# Tuning an antibody against a bacterial AMP-binding enzyme

The starting design is an antibody Fv set against an AMP-binding enzyme from Gammaproteobacteria, possibly a single domain of it. All structures and binding outcomes here are computer predictions, not measurements.

Target: KIRGFRIELGEIEEQLATCKGVSDAVVIAREEESGDKRLVAYVTPQSGVTLTPSQLREQLSVRLMESMLPSAFVILDAFPLSANGKLDRKAL

Starting design: VH: EVQLVESGGNLVQPGGSLRLSCEVSGFNVGTYRMSWVRQAPGQGLEWLSIILISDSTYYAESVKDRFTISRPDSKNTLYLQMNSLRAEDTGTYFCARVARGGRGGMDVWGQGTTVTVSS VL: DIQMTQSPSSLSASVGDRVTITCQASQDILDNLNWYQQKPGKAPKLLIYGADNLHTGVSSKFSGSGSGTHFTLTISSLQPEDIATYYCQQTYGLPRSFGGGTKVEIK

In silico complex, binder last:
């Protein structure tokens, strides 16, 4: 649970990955020092596209309830990969 | 060059199990969202499942709790484990790659493998 | 679940005809609609994504339009190689529902 709600991280990820200008997306629940969890979205843009957190939030707000919106968006050029070619979540 | 090849389709009795394989070449299966779609004889396409780059998985209600999508780290292969099979599961099963930046479009498909569930 | 309704279920047209296929969503899906072509005995092929974007390598005779709940796929000049069943698919929600398909034939 996050913010007192049961949230499906993959649902948010899939909605982000389907947004205009987005290549890939991953959503991670991060535990803060207070013990609370918050949602952080990691996003890679399509080639030649510039994305901003406000554009991503705007696109998501039409699709998702406020409680499901990530609190932070991190725009990366590429996701870090493990030796096996899978997402390296620890390197995020 | 990019290719998906399904295998493992067979004739099985109701209640039986099968594991379908989708062998991937030309890209790393772990870097794309991947999906399974089926088509009953003479019928339309039915979306079944997706695995995300995070390894989160989702299923259509018709197959939830009976089917499992997976892609082990050591192989460039997507799997669909099908348990408690029913006559309604008869059809051709396709694996598909979900395009990056394609708004969820599936840009590469295999040729399909046929599953028949019959007593 | 979002239901996708295609019409007509089948059609027959002459070589050179302009063909229009429609797809209707049970709720507003914005522009989250893709179109596929499936020839007999073959796997589907992506034609259009995001309602009106032509997929790489697809002939410009195909075009898509629409938003909200009503979408169209147009074939500008029907040829024998376009005999196929065409499917829409919404990508607004999970499951990623397909329409029932439209079978296109030549008279």
């Amino acid at each position: 649970k996050i913010r007192g709600f049961r949230i499906e991280l993959g649902e948010i990820e899939e909605q982000l990955a389907t947004c205009k200008g987005v290549s890939d997306a991953v959503v991670i629940a991060r535990e803060e020092e207070s013990g609370d969890k918050r949602l952080v979205a990691y996003v890679t843009p399509q080639s030649g596209v510039t994305l901003t957190p406000s554009q991503l939030r705007e696109q998501l707000s039409v699709r998702l309830m406020e409680s499901m919106l990530p609190s932070a968006f991190v725009i990366l050029d590429a996701f870090p990969l493990s030796a096996n070619g899978k997402l390296d979540r620890k390197a995020l | 060059e990019v290719q998906l090849v399904e295998s493992g389709g067979n004739l099985v009795q109701p209640g039986g199990s099968l594991r379908l394989s989708c062998e991937v070449s030309g890209f790393n299966v772990g870097t794309y969202r991947m999906s399974w779609v089926r088509q009953a004889p003479g019928q339309g396409l039915e979306w079944l499942s997706i695995i995300l780059i995070s390894d989160s998985t989702y299923y259509a209600e018709s197959v939830k709790d009976r089917f499992t999508i997976s892609r082990p780290d050591s192989k460039n292969t997507l799997y669909l484990q099908m348990n408690s099979l029913r006559a309604e599961d008869t059809g051709t099963y396709f694996c598909a790659r979900v395009a990056r930046g394609g708004r969820g479009g599936m840009d590469v498909w295999g040729q399909g493998t046929t599953v028949t569930v019959s007593s | 679940d979002i239901q996708m309704t295609q019409s007509p279920s089948s059609l027959s047209a002459s070589v050179g005809d302009r063909v229009t296929i429609t797809c209707q969503a049970s709720q507003d899906i914005l522009d989250n609609l893709n179109w596929y072509q499936q020839k007999p005995g073959k796997a589907p092929k992506l034609l259009i994504y995001g309602a009106d974007n032509l997929h790489t390598g697809v002939s410009s005779k195909f075009s898509g339009s629409g938003s909200g709940t009503h979408f169209t796929l147009t074939i500008s000049s029907l040829q024998p190689e376009d005999i196929a069943t065409y499917y829409c698919q919404q990508t607004y929600g999970l499951p990623r529902s397909f329409g029932g398909g439209t079978k296109v034939e030549i008279k």

Numbering runs sequentially along each chain, not by an antibody scheme.

The heavy chain's second binding loop, CDR-H2, lies along a target helix carrying Gly10, Glu11, Glu13 and Glu14. Heavy-chain Arg33 and light-chain Arg96 both form salt bridges with that Glu14. Elsewhere, heavy-chain Arg100, heavy-chain Asp73 and light-chain Asp31 pair with the target's Asp24, Lys86 and Lys20, respectively.

## Heavy-chain glutamate in place of Leu52 and arginine in place of Tyr58; light-chain asparagine in place of Asp31 and serine in place of Thr91

Versus the starting design, this variant is probably the weaker binder. Leu52 rested against target Gly10 and Glu14, whereas glutamate brings a negative charge beside the acidic Glu13 and Glu14. Arg58 loses tyrosine's hydrogen bonds to the helix backbone, and Asn31 gives up the salt bridge to target Lys20. Any of these could be costly, and the start remains the working design.

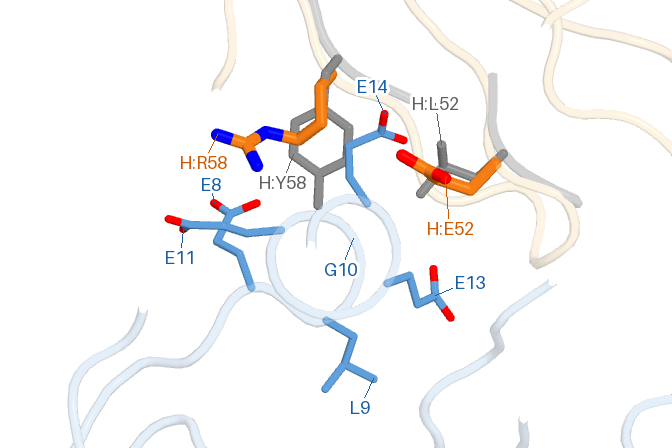
Heavy-chain Glu52 and Arg58 near target Glu11, Glu13 and Glu14, with old side chains gray, new ones orange and target residues blue. Here and below, any dashes link polar atoms that lie close in one sampled model; only those that persist from model to model count as bonds in the text.

## Heavy-chain methionine in place of Ile53 and histidine in place of Ser56

For this variant, binding probably improves. Serine only grazed the helix, while the larger histidine lies against target Arg6 and Gly10 and hydrogen-bonds to the Arg6 backbone. Methionine keeps isoleucine's contact with target Phe79 but loses Asp24 and Val26, so histidine looks the likelier contributor. Both mutations carry forward.

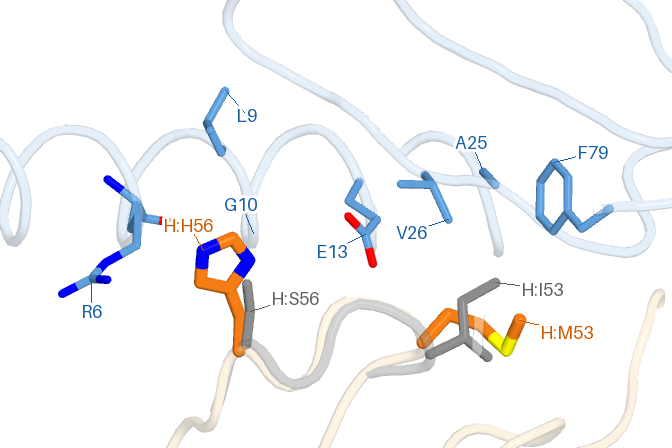
Heavy-chain Met53 and His56 with target Arg6, Gly10 and Phe79.

## Heavy-chain isoleucine in place of Tyr58; light-chain glutamine in place of Asn32

What this pair produces is tighter predicted binding. Isoleucine trades tyrosine's hydrogen bonds to the helix for packing against target Glu14. Glutamine, one carbon longer than asparagine, hydrogen-bonds to target Arg63, as do the backbones of light-chain Thr91 and Tyr92. Either site could explain the gain, and both mutations join the working design.

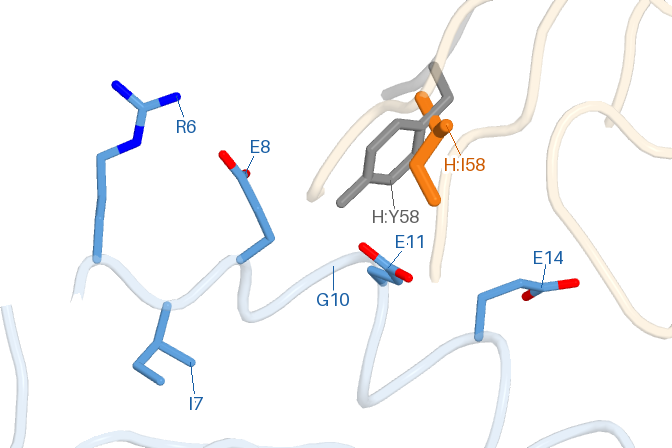
Heavy-chain Ile58 beside target Gly10, Glu11 and Glu14.

## Heavy-chain glycine in place of Leu52, proline in place of Arg103 and lysine in place of Gly104; light-chain asparagine in place of Asp31

These changes seem to hurt predicted binding. Gly52 has no side chain to cover the helix, and Pro103 loses arginine's hydrogen bond to the target's Thr18 backbone and its packing against Cys19 and Lys20. Asn31 again drops its salt bridge, while Lys104 finds no lasting partner. None is kept.

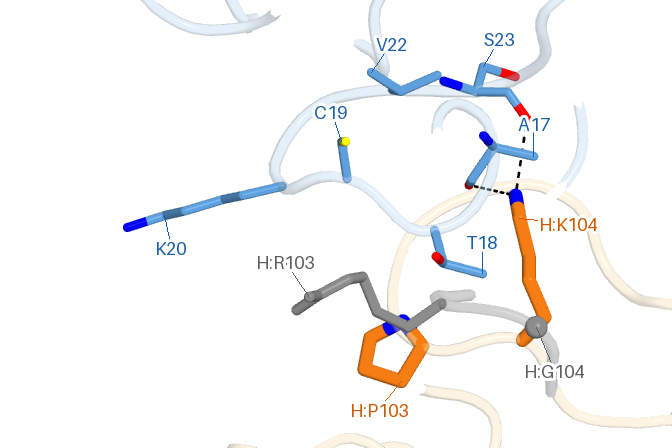
Heavy-chain Pro103 and Lys104 near target Thr18, Cys19 and Lys20.

## Heavy-chain leucine in place of Gly30 and serine in place of Arg103; light-chain isoleucine in place of Leu30 and valine in place of Gly93

The computed result is weaker binding. The new heavy-chain leucine settles against target Gly85 and Lys86, but Ser103 only brushes target Thr18, and the light-chain mutations add no packing. Losing arginine's reach plausibly outweighs the new contact, and the variant is dropped.

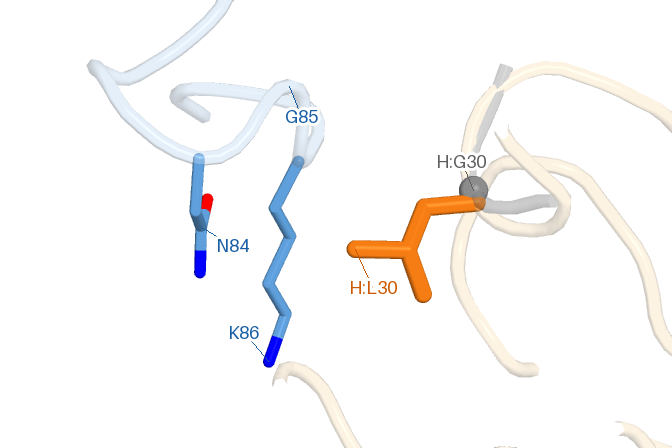
Heavy-chain Leu30 beside target Asn84, Gly85 and Lys86.

## Heavy-chain histidine in place of Thr31, lysine in place of Met53 and histidine in place of Arg100; light-chain tyrosine in place of Leu30

Versus the working design, this is probably an equally good binder. His100 loses the salt bridge to target Asp24, but Lys53 supplies another. His31 and Tyr30 add packing, while hydrogen bonds from the light-chain backbone to target Arg63 disappear. Gains and losses may cancel, and the working design stands.

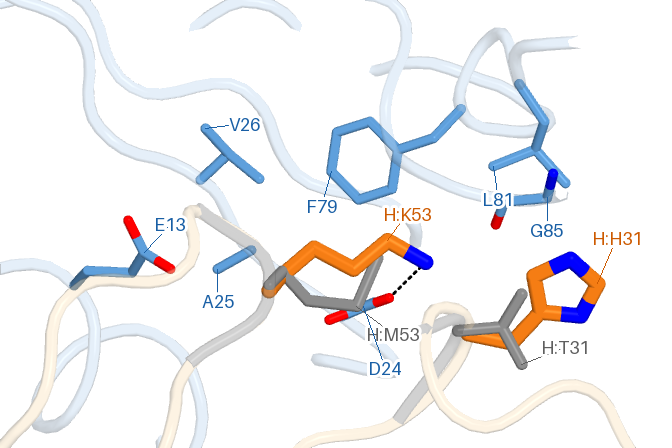
Heavy-chain Lys53 and His31 with target Asp24, Phe79, Leu81 and Gly85.

## Heavy-chain isoleucine in place of Leu52 and serine in place of Arg103

Here binding probably deteriorates. Isoleucine covers the same helix residues as leucine, but serine again forfeits arginine's hold on target Thr18 through Lys20. That repetition points toward position 103, although light-chain backbone bonds to target Arg63 also vanish. Neither mutation is kept.

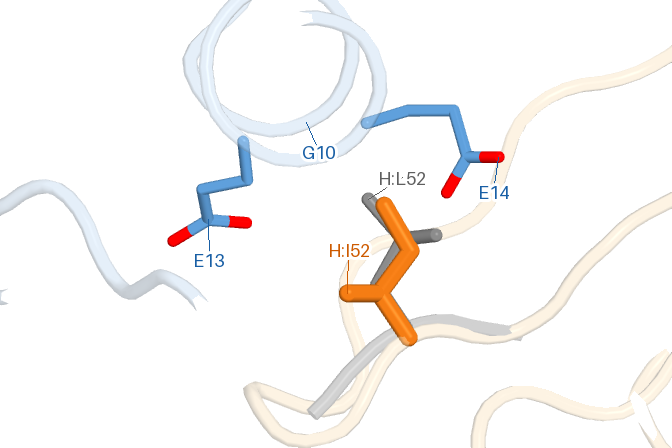
Heavy-chain Ile52 against target Gly10, Glu13 and Glu14.

## Heavy-chain isoleucine in place of Met53, tyrosine in place of Ile58 and serine in place of Arg100; light-chain phenylalanine in place of Gln32

This combination produces much weaker predicted binding. Positions 53 and 58 revert to their starting residues, and Phe32 replaces a hydrogen bond to target Arg63 with packing. Ser100 loses the salt bridge to target Asp24, this time with no lysine to compensate. That unpaired charge may explain part of the drop, and the set is discarded.

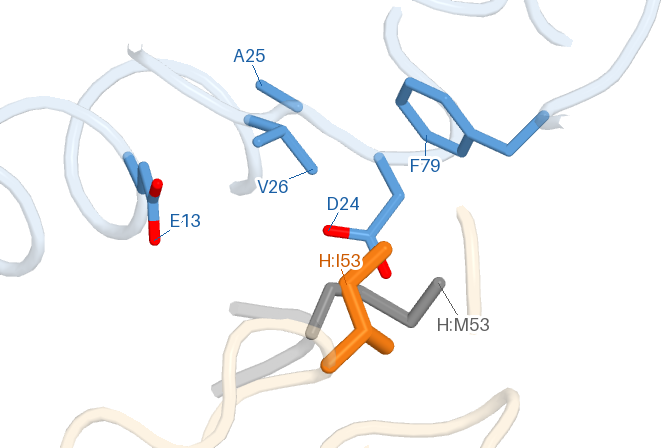
Heavy-chain Ile53 with target Asp24, Val26 and Phe79.

## Heavy-chain phenylalanine in place of Leu52; light-chain phenylalanine in place of Leu94

Predicted target engagement is sharply reduced. Both rings touch the same target residues as the leucines did, so their own contacts do not explain it. Their bulk may disturb neighbors, since heavy-chain Arg33, Ser54 and His56 each lose a contact with the helix. Both leucines stay.

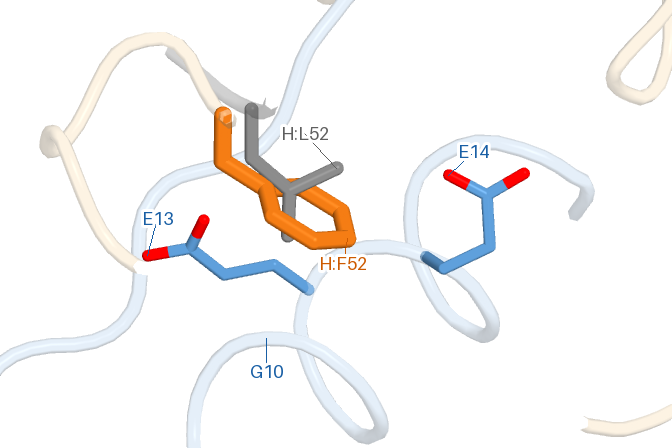
Heavy-chain Phe52 against target Gly10, Glu13 and Glu14.

## Heavy-chain leucine in place of both His56 and Ile58; light-chain leucine in place of Gln32 and lysine in place of Arg96

These changes seem to help predicted binding. Leu56 adds target Arg6 to the Leu9 and Gly10 that histidine was covering, and Leu58 shifts from target Glu14 to Gly10 and Glu11. Glycine leaves a helix surface exposed, which may suit these nonpolar side chains.

Lys96 preserves the salt bridge to target Glu14 without arginine's closeness to target Arg63, possibly easing repulsion. Leu32 gives up glutamine's hydrogen bond. No mutation can be credited alone, and all four enter the working design.

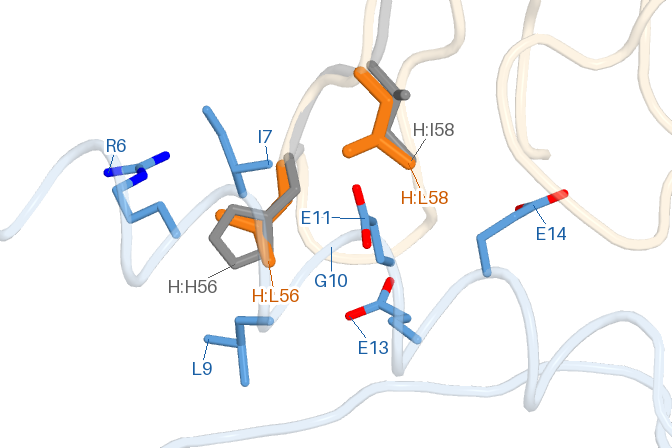
Heavy-chain Leu56 and Leu58 along target Arg6, Leu9, Gly10 and Glu11.

## Heavy-chain isoleucine in place of Thr31 and lysine in place of Leu56

Computed binding is essentially unaltered. Ile31 meets target Leu81, while Lys56 exchanges packing against target Arg6 for a salt bridge to Glu13 and a hydrogen bond to the Val27 backbone. Those polar contacts may only repay the cost of shedding water. Neither mutation is adopted.

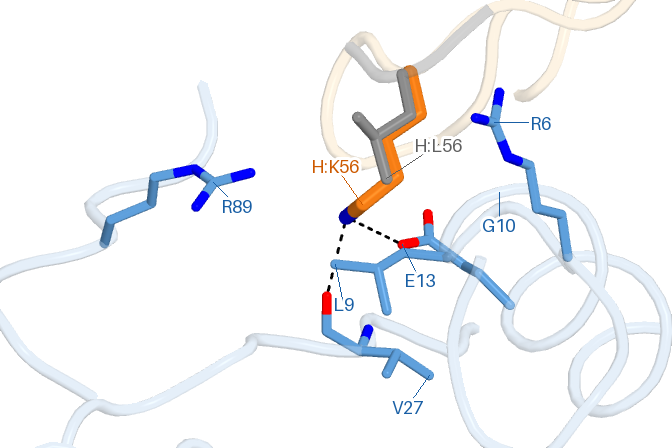
Heavy-chain Lys56 with target Arg6, Glu13 and Val27.

## Heavy-chain phenylalanine in place of Leu52 and glycine in place of Ser54

Versus the working design, this is probably the weaker binder. Glycine loses serine's side-chain and backbone hydrogen bonds to target Glu13, and the heavy-chain Met53 backbone lets go of it too. Phe52 again adds bulk without new partners. Either mutation could be responsible, and both are dropped.

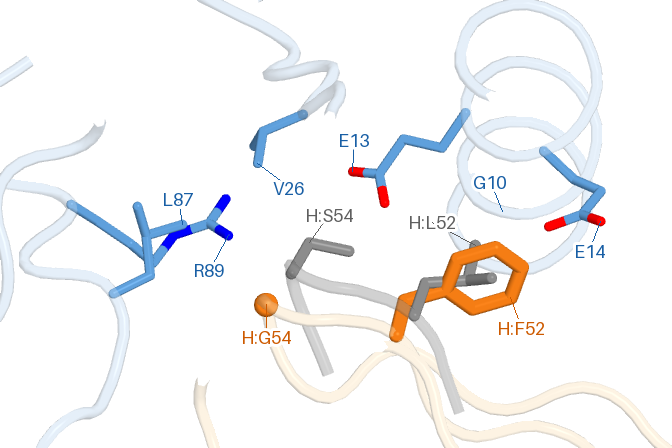
Heavy-chain Phe52 and Gly54 near target Glu13, Glu14, Leu87 and Arg89.

## Heavy-chain phenylalanine in place of Leu58; light-chain tryptophan in place of Leu30

For this variant, binding probably deteriorates. Both rings retain the old contacts, with Phe58 adding target Ile7 and Trp30 adding target Gln59. Apart from a lost backbone bond between light-chain Thr91 and target Arg63, the contacts offer little explanation. The leucines remain.

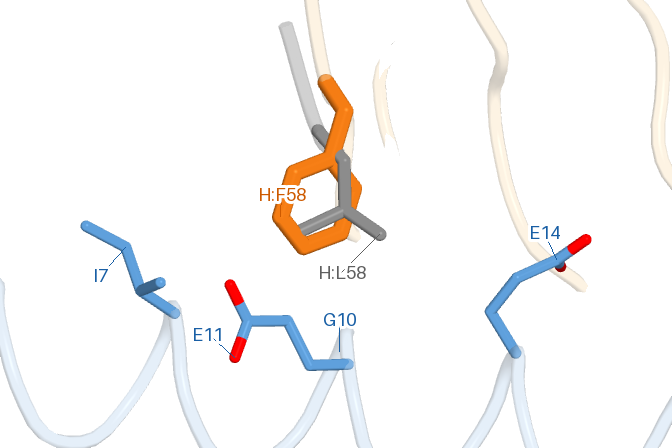
Heavy-chain Phe58 beside target Ile7, Gly10 and Glu11.

## Heavy-chain tyrosine in place of Arg33 and histidine in place of Gly101

What these mutations produce is weaker predicted binding. Tyrosine gains a hydrogen bond to the target's Ala25 backbone but sacrifices the Glu14 salt bridge. His101 replaces a backbone hydrogen bond to target Gln46 with packing. Removing a positive charge beside the acidic helix is a plausible cause, and neither is retained.

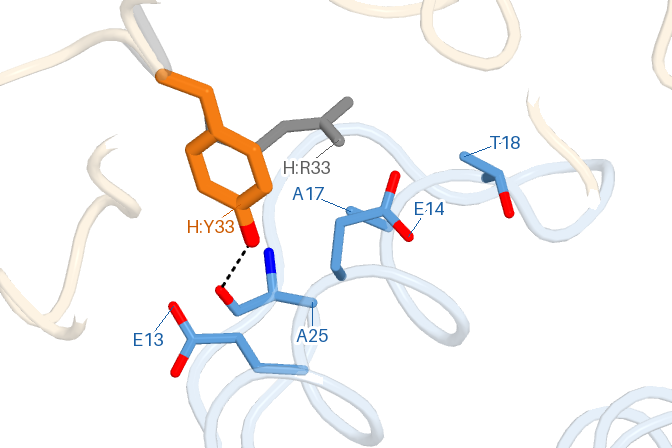
Heavy-chain Tyr33 with target Glu14, Ala17 and Ala25.

## Heavy-chain methionine in place of Leu58; light-chain isoleucine in place of Leu32

Predicted target engagement is comparable to the working design's. Flexible methionine keeps leucine's contacts and also reaches target Glu14, while Ile32, like leucine, only skims target Thr18 and Arg63. These conservative swaps appear tolerated but are not carried forward.

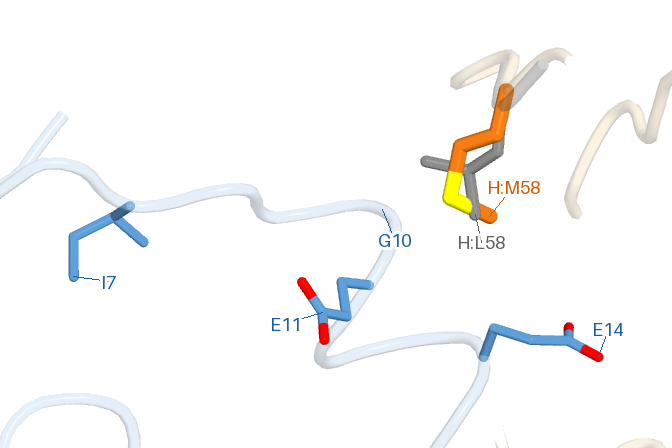
Heavy-chain Met58 against target Gly10, Glu11 and Glu14.

## Light-chain phenylalanine in place of Leu32 and valine in place of Leu94

This pair seems to do little to predicted binding. Phe32 fills out the contact with target Thr18 and Arg63, while the shorter Val94 no longer reaches target Glu11. The effects may offset each other, and the working design is unchanged.

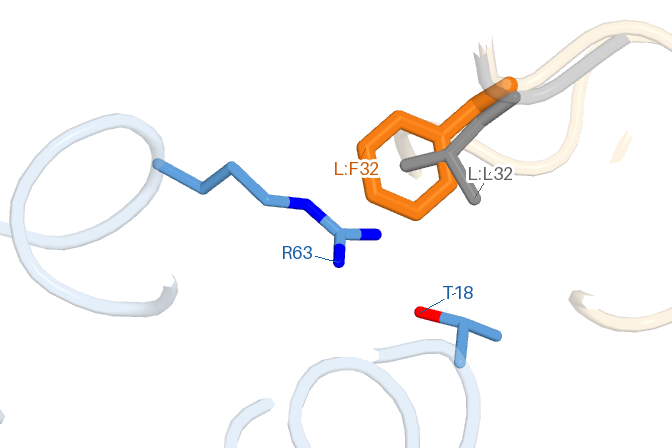
Light-chain Phe32 beside target Thr18 and Arg63.

## The final design and what the target wants

The best design carries heavy-chain Met53, Leu56 and Leu58 with light-chain Leu32 and Lys96. It is predicted to bind far better than the start, with a confidently modelled interface.

Final design: VH: EVQLVESGGNLVQPGGSLRLSCEVSGFNVGTYRMSWVRQAPGQGLEWLSIILMSDLTLYAESVKDRFTISRPDSKNTLYLQMNSLRAEDTGTYFCARVARGGRGGMDVWGQGTTVTVSS VL: DIQMTQSPSSLSASVGDRVTITCQASQDILDLLNWYQQKPGKAPKLLIYGADNLHTGVSSKFSGSGSGTHFTLTISSLQPEDIATYYCQQTYGLPKSFGGGTKVEIK

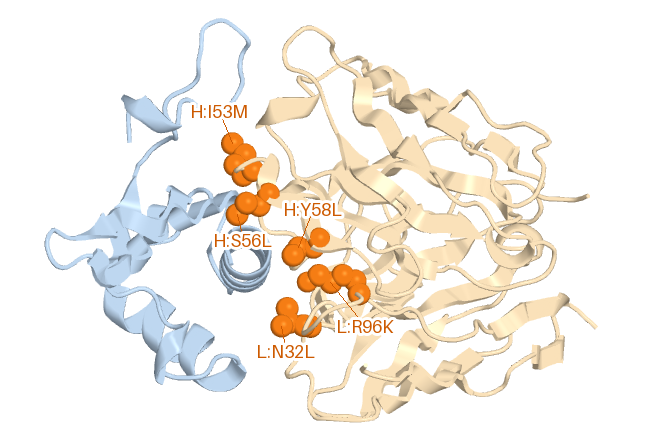
The final complex, with the target pale blue, the binder pale orange and side chains that differ from the start as orange spheres.

The predictions favor medium-sized nonpolar side chains around target Gly10: leucines at heavy-chain 52, 56 and 58, with methionine tolerated at 58 and lysine at 56. Alongside them, heavy-chain Met53 covers target Val26 and Phe79, and the small, polar heavy-chain Ser54 hydrogen-bonds to target Glu13.

They also favor matched charges. Heavy-chain Arg33 and light-chain Lys96 meet target Glu14, heavy-chain Arg100 meets target Asp24, and light-chain Asp31 and heavy-chain Asp73 meet target Lys20 and Lys86. The long heavy-chain Arg103 reaches the target's Thr18 backbone, while the backbones of light-chain Thr91 and Tyr92 hold target Arg63.

Because mutations always came in groups, lessons about single positions remain inferences. Still, the predictions argue against leaving those target charges unpaired, shortening heavy-chain Arg103, placing glutamate or glycine at heavy-chain 52, or putting aromatic rings at heavy-chain 52 or 58, even when a ring touches more of the target.